User: What surface does this nanobody cover on its target, a zinc ribbon domain-containing protein from Alphaproteobacteria?

Target: MSLLCQSCGMPFSRSGLAHGHESDGSPSADYCALCYDGGVFLQPAMKRTSMQHLVMHSFEREGWPNAAAWAATRHIAFLKRWRGTKTPQT

Starting nanobody: QVQLQESGGGLVQAGGSLRLSCAKSGRIPFVKAMGWFRQAPGKEREFVAAIRLETAITNYADSVKGRFTILRDKGMNTAYLQMNSLEPEDTAVYYCAAAARLTTDEGRYAFWGQGTQVTVSS

Folding the sequences together gives this model.
């Protein structure tokens, strides 16, 4: 089981975030219930930069300065969903 | 980092009213619905009501239609459950939950509160 959702970067254990499910109903090891269900991403056309901006904006709405919110979202580029050479989109 | 906190539970006489609140701490992407479930002693947890945050479209369990109303605030961080005409069979722990879409399926809810007790005396 991954420590972070490999799509949005949210931690599973600290936030109580539920895992998404594969098409056979088994829990996803990598993806959370906000991003993934039935073996597919719930926002399949989402781009990496859009995900970074959405998460950054969420931090800013919680009162984080812009620079801190930016820094907190750089790791998204390295999550399994967003590594371009390993997950070609059709 | 993200918490759902229920409040407003308590003891009320049959026929009375109670309003539950659920505050979502932090703004997370893709939370688009909030819902309420309940679990009475010795029973499975059951769906009560859900609301889609952007549109206020609602869904209710048949057992509560006409008596309960789910609402949300303009900031979309808080859901409310207004419970009227309460009956002793409404006695349960009420749980708030958040999801990526409006659903009655508890398995699709990504975050859960710890619950608040509602007791309806006769």
């Amino acid at each position: 089981m991954s420590l972070l959702c490999q799509s949005c970067g949210m931690p599973f254990s600290r936030s109580g975030l539920a895992h998404g499910h594969e098409s056979d109903g088994s829990p996803s090891a990598d993806y959370c219930a906000l991003c993934y269900d039935g073996g597919v991403f719930l926002q399949p056309a989402m781009k990496r930069t859009s995900m970074q901006h959405l998460v950054m904006h969420s931090f800013e709405r919680e009162g984080w300065p812009n620079a801190a919110a930016w820094a907190a979202t750089r790791h998204i580029a390295f999550l399994k969903r967003w590594r371009g050479t390993k997950t070609p989109q059709t | 980092q993200v918490q759902l906190q229920e409040s407003g539970g308590g003891l009320v006489q049959a026929g009375g009213s109670l309003r539950l609140s659920c505050a979502k701490s932090g703004r997370i992407p893709f939370v688009k619905a909030m819902g309420w479930f309940r679990q009475a002693p010795g029973k499975e947890r059951e769906f009560v009501a859900a609301i889609r945050l952007e549109t206020a479209i609602t869904n209710y369990a048949d057992s509560v239609k006409g008596r309960f109303t789910i609402l949300r605030d303009k900031g979309m961080n808080t859901a409310y459950l207004q419970m009227n005409s309460l009956e002793p069979e409404d006695t349960a722990v009420y749980y708030c939950a958040a999801a990526a879409r409006l659903t009655t399926d508890e398995g699709r809810y990504a975050f859960w509160g710890q619950g608040t007790q509602v007791t309806v005396s006769s």

Reply: It covers a largely nonpolar patch formed by target loops around M10, L17 and L34 and a helix that includes M51 and L54. The target's charged D37, R61 and E62 also meet the binder. All structures here are computed, and every verdict on binding is a prediction drawn from a modeled interface, with nothing measured. Numbering is sequential along each chain and follows no antibody scheme. Each candidate is made from, and compared with, the best design so far, called the template.

User: In the binder's CDR3, F111 rests against target M10, S15, G16, L17 and L34. What does F111->N do?

Reply: It is predicted to be strongly deleterious, and no reliable pose emerges. A polar amide probably suits this greasy patch poorly.

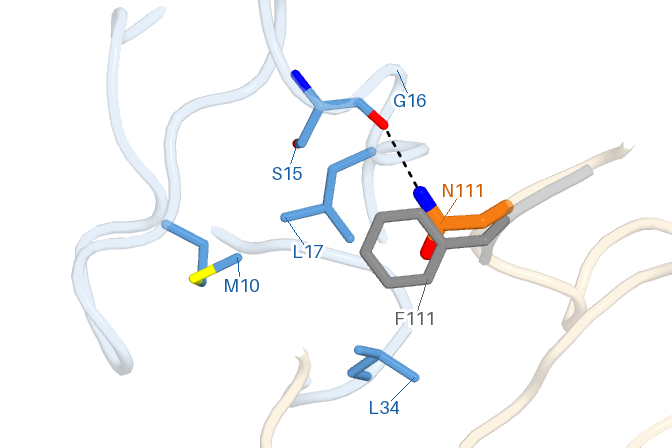
Binder F111->N beside target M10, L17 and L34, with the old side chain gray, the new one orange and target residues blue. Only one of the repeated predictions is pictured each time, with dashes for its possible hydrogen bonds; the text goes by what most predictions agree on, which may be fewer bonds.

User: Binder R108, also in CDR3, leans on target D37 and forms a salt bridge with it. What about R108->Q?

Reply: A strongly deleterious effect is predicted. The candidate cannot be placed with confidence, plausibly because glutamine has no charge to pair with the aspartate.

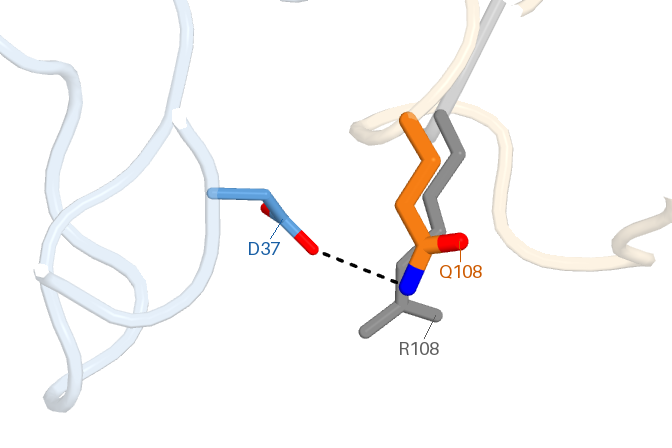
Binder R108->Q beside target D37.

User: Back at the target's M10, L17 and L34 patch, how does binder F111->S fare?

Reply: This substitution is predicted to be deleterious. Serine only grazes target S15 and G16, so the lost nonpolar packing is the likely cost.

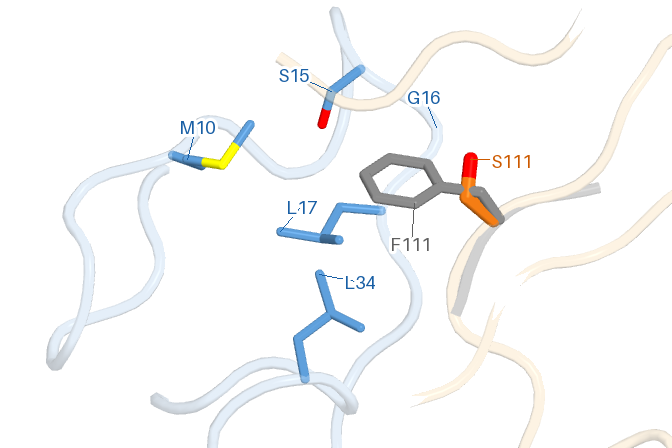
Binder F111->S with target M10, S15, G16, L17 and L34.

User: In CDR3, R101 pairs with target D37, while A110 lies against target A33 and L34 and hydrogen-bonds to target A18, backbone to backbone. What if R101->Y and A110->I come together?

Reply: The pair is predicted to be strongly deleterious, leaving no dependable pose. Lost charge or crowding by isoleucine could each be responsible.

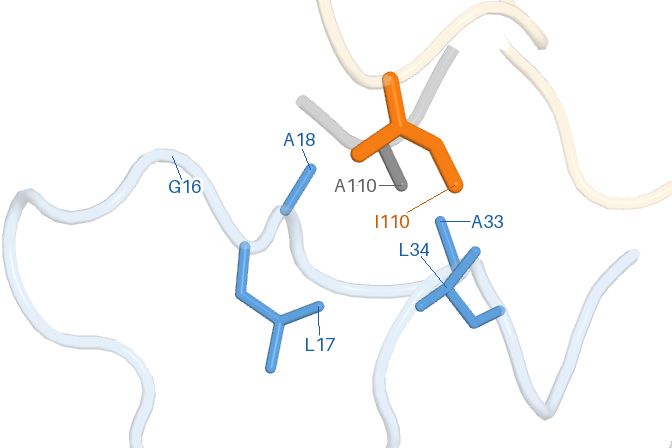
Binder A110->I near target A18, A33 and L34.

User: Binder A99 in CDR3 just brushes target L34. What follows from A99->K?

Reply: Lysine is predicted to be highly deleterious, with the binder's placement uncertain. There may be no room for a long, charged side chain.

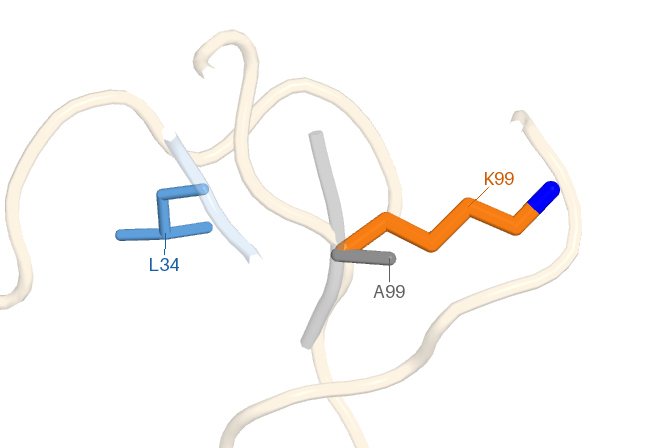
Binder A99->K, laid onto the template's pose, near target L34.

User: And F111->P, replacing the binder's ring over target M10, L17 and L34?

Reply: Proline is predicted to be strongly deleterious. No convincing complex results, perhaps because proline constrains the backbone and cannot sit well on the patch.

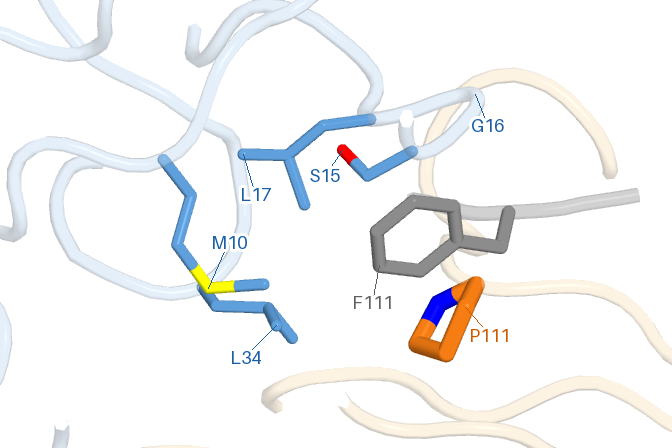
Binder F111->P with target M10, L17 and L34.

User: How does A99->P fare, at the binder's light contact with target L34?

Reply: It is predicted to be strongly deleterious and gives no settled pose. Since lysine fares similarly, alanine may support the shape of CDR3 in a way its sparse contacts do not reveal.

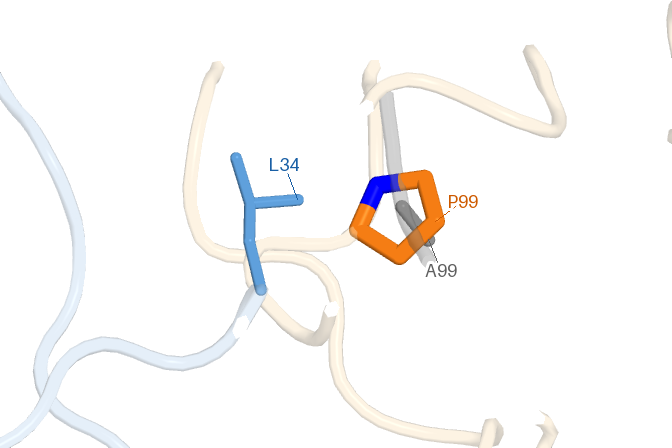
Binder A99->P, laid onto the template's pose, near target L34.

User: F30 in CDR1 contacts target C35, Q43, M46, M51 and L54, and G107 in CDR3 skims target H21. How do F30->V and G107->L do together?

Reply: They are predicted to be strongly deleterious, and the pose is unresolved. Valine may fit the pocket badly, or leucine may distort CDR3; this candidate cannot separate the two.

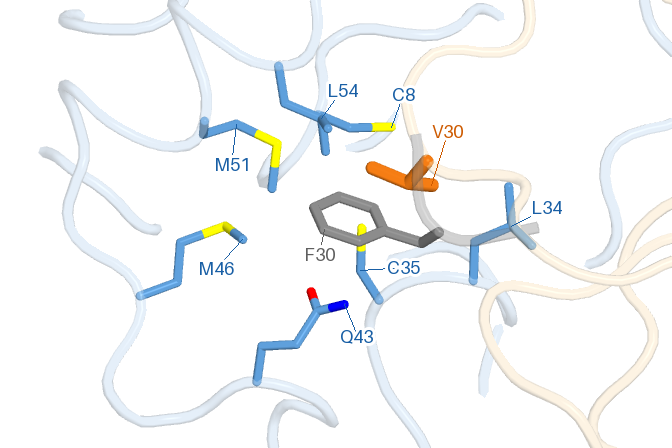
Binder F30->V among target Q43, M46, M51 and L54.

User: What about binder G107->A, near target H21, with A110->P, at the backbone bond to target A18?

Reply: This combination is predicted to be highly deleterious, with no trustworthy pose. Proline lacks an amide hydrogen and might break that bond, though losing glycine's flexibility could also matter.

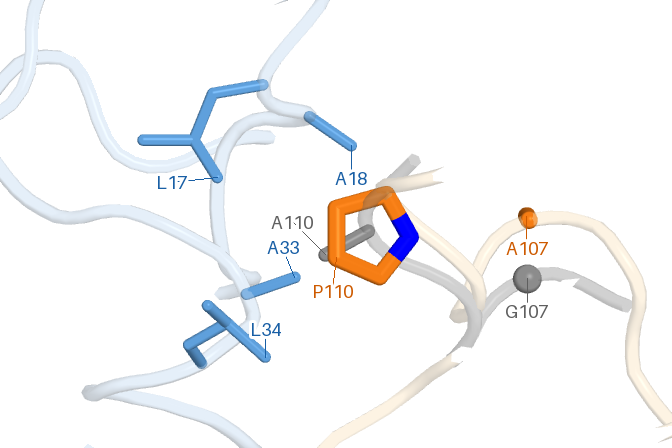
Binder A110->P and G107->A with target L17, A18, A33 and L34.

User: Binder P29 in CDR1 lightly touches target L34, L54, V55 and S58. What does P29->A do?

Reply: Alanine is predicted to be deleterious. It retains only a faint contact with target L34, so it is probably too short to reach the helix.

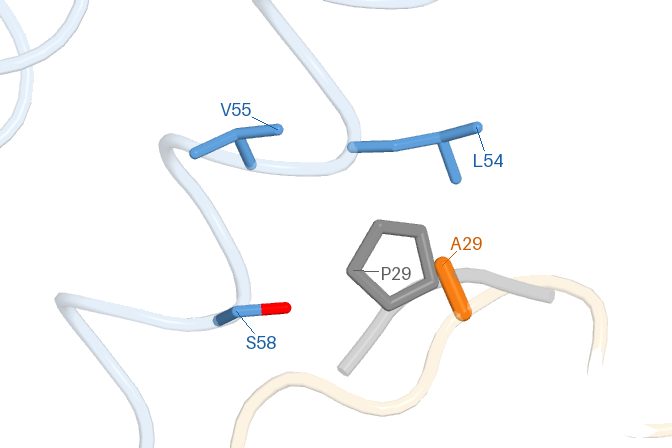
Binder P29->A beside target L54, V55 and S58.

User: And P29->V, at that same binder position facing target L54, V55 and S58?

Reply: This one is predicted to be beneficial, and the candidate becomes the template. Valine keeps proline's light contacts and also brushes target C8. Nearby, binder G26 gains a backbone hydrogen bond to target R61, and binder R27 a hydrogen bond to target S58. Valine may preserve the nonpolar bulk that alanine lacks while freeing CDR1 to settle against the helix.

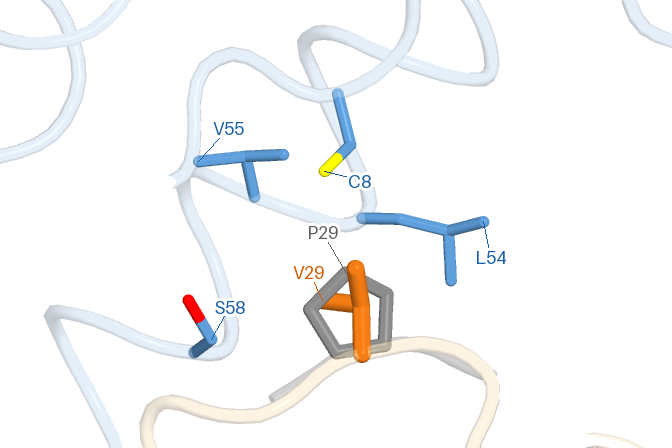
Binder P29->V with target C8, L54, V55 and S58.

User: Binder R101 and R108 both form salt bridges with target D37. What happens with R101->P and R108->H?

Reply: Together they are predicted to be strongly deleterious, and the binder finds no clear placement. Proline is uncharged and histidine mostly so, which likely leaves the aspartate without a partner. Proline could also bend the loop, and neither substitution can be singled out.

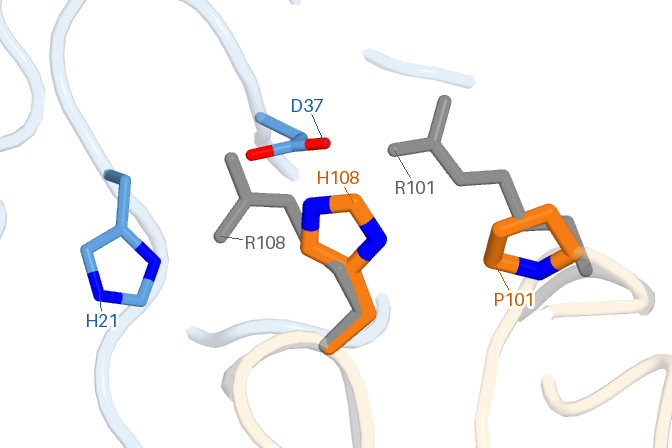
Binder R101->P and R108->H, laid onto the template's pose, near target H21 and D37.

User: G26 in CDR1 hydrogen-bonds through its backbone to target R61, while binder T55 in CDR2 has no consistent target contact. What of G26->R with T55->S?

Reply: The pair is predicted to be beneficial, and both substitutions join V29 in the template. Binder R26 keeps the backbone bond and adds a hydrogen bond to the backbone of target R61. Binder R27 now rests on target S58 and bonds to it through its backbone instead of its side chain. Binder S55 still makes no lasting contact. The added bond is a plausible explanation, but neither substitution is tried alone.

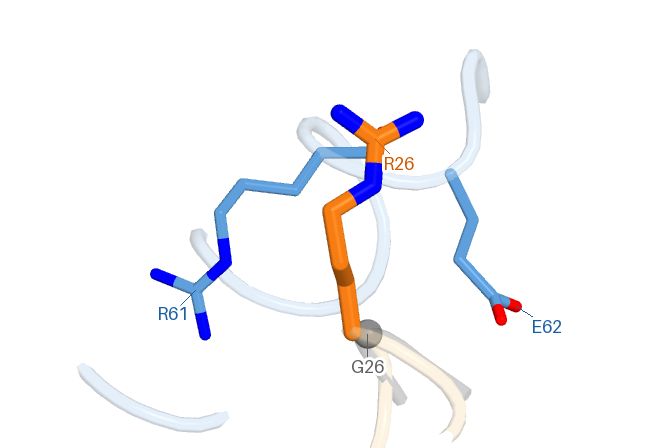
Binder G26->R beside target R61 and E62.

User: Binder F30 sits among target C35, Q43, M46, M51 and L54. How does F30->L fare?

Reply: Leucine is predicted to be beneficial and is carried into the template. It nestles against target Q43, M51 and L54, and binder V29 now presses on target V55. Binder S25 loses a hydrogen bond to target E62, and binder R27 its packing against target S58. With so much given up, the contacts do not fully explain the gain, but a smaller side chain may let the loop fit the helix more comfortably.

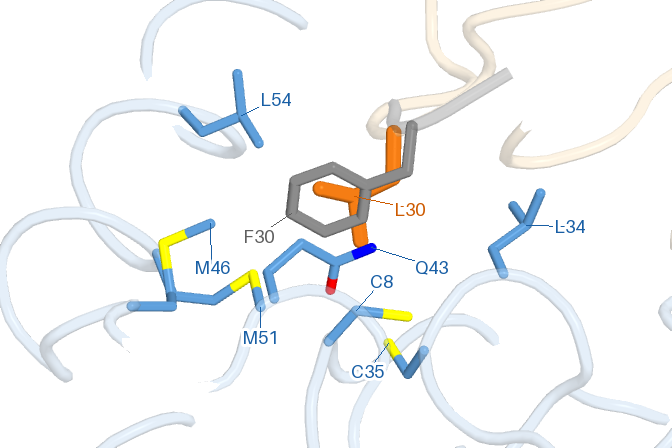
Binder F30->L among target C35, Q43, M46, M51 and L54.

User: In this template, R27 in CDR1 lies against target F59 and E62. What does R27->H do?

Reply: It is predicted to be strongly deleterious. Histidine turns to target R61, touching it and forming a hydrogen bond. Binder R26 trades its packing on R61 for contact and a salt bridge with target E62, and binder L30 reaches target C8. Meanwhile, framework Q1 loses its backbone bond to target R14, and framework Q3 its contact with target S15. The binder seems to shift in a way the new contacts do not repay.

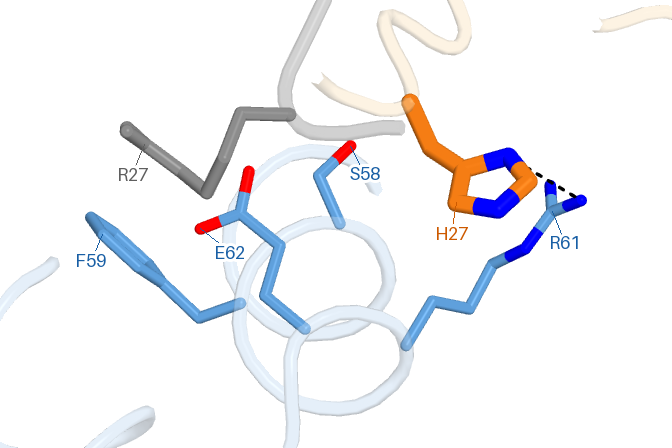
Binder R27->H with target S58, F59, R61 and E62.

User: What about L30->I, where the binder's leucine meets target Q43, M51 and L54?

Reply: Despite its equal size, isoleucine is predicted to be strongly deleterious, and no reliable pose remains. Branching next to the backbone may suit this pocket poorly. Valine branches the same way, although its earlier candidate also carries another substitution.

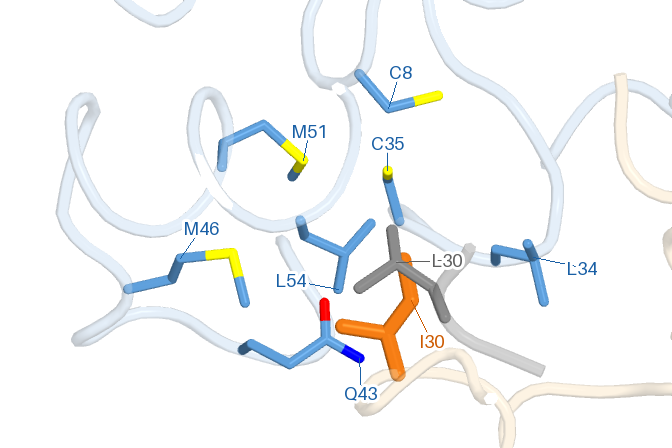
Binder L30->I among target Q43, M51 and L54.

User: Binder F111 still covers target M10, S15, G16, L17 and L34. What follows from F111->V?

Reply: The substitution is predicted to be neutral, and the template keeps phenylalanine. Valine packs only against target L17. Set beside asparagine, serine and proline, this suggests that a nonpolar side chain on an unconstrained backbone matters more than an aromatic ring. Those candidates come from an earlier template, however, so the revised CDR1 may also make this position more forgiving.

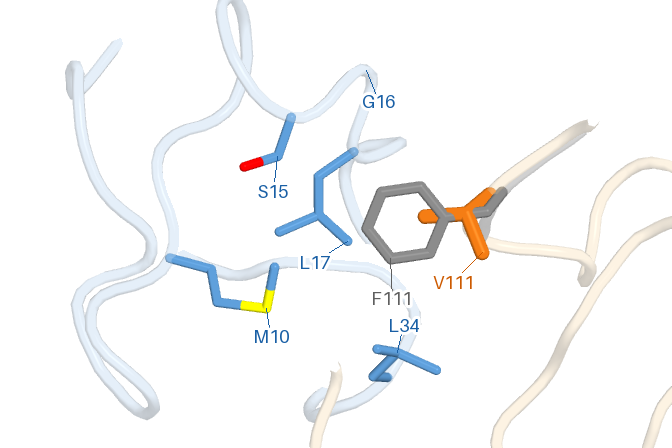
Binder F111->V with target M10, L17 and L34.

User: And R108->M, at the binder's salt bridge to target D37?

Reply: Methionine is predicted to be strongly deleterious. It lies against the aspartate but cannot form the salt bridge. As with glutamine, length without positive charge appears insufficient.

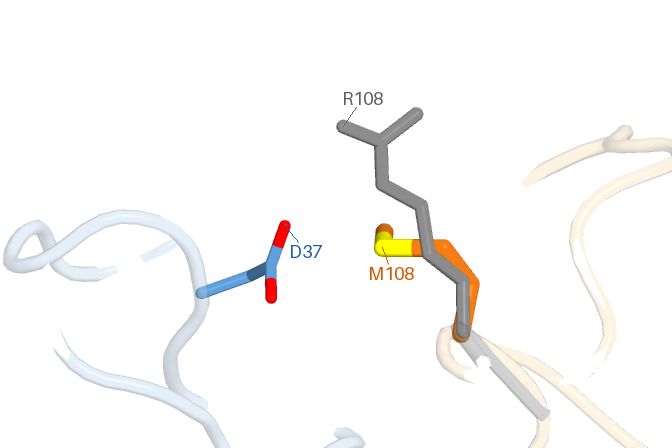
Binder R108->M beside target D37.

User: Which design comes out best overall?

Reply: The template carrying G26->R, P29->V, F30->L and T55->S, which is predicted to bind far better than the starting nanobody and has a confidently modeled interface.

Final nanobody: QVQLQESGGGLVQAGGSLRLSCAKSRRIVLVKAMGWFRQAPGKEREFVAAIRLESAITNYADSVKGRFTILRDKGMNTAYLQMNSLEPEDTAVYYCAAAARLTTDEGRYAFWGQGTQVTVSS

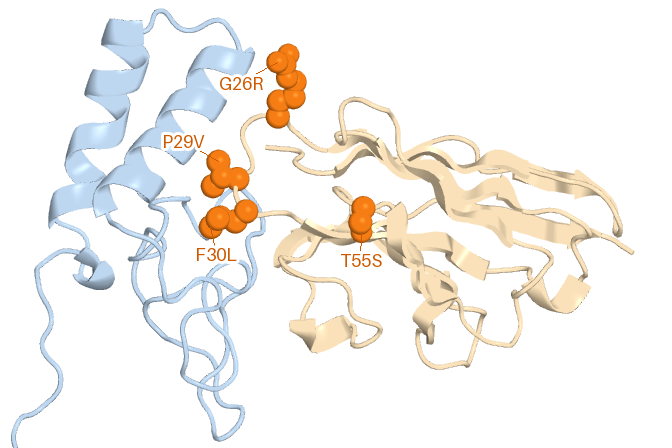
The final complex, with the target pale blue, the binder pale orange and side chains that differ from the start as orange spheres.

User: What does this target want from a binder?

Reply: The predictions favor an interface carried by CDR3 and CDR1. In CDR3, they favor arginines at 101 and 108 facing target D37, with the clearest evidence at 108. They also favor keeping the small alanines at 99 and 110 beside target L34, and a nonpolar residue at 111 over target L17.

In CDR1, they favor valine at 29 and leucine at 30 against the target helix, and arginine at 27 beside target F59 and E62. Arginine at 26, bonded to target R61, may help too, though it arrives together with T55->S.

They disfavor removing the charge at binder position 108, polar residues or proline at 111, lysine or proline at 99, alanine at 29, isoleucine at 30 and histidine at 27. Substitutions at 101, 107 and 110 appear only in pairs predicted to be deleterious, so the case for leaving each alone is less certain.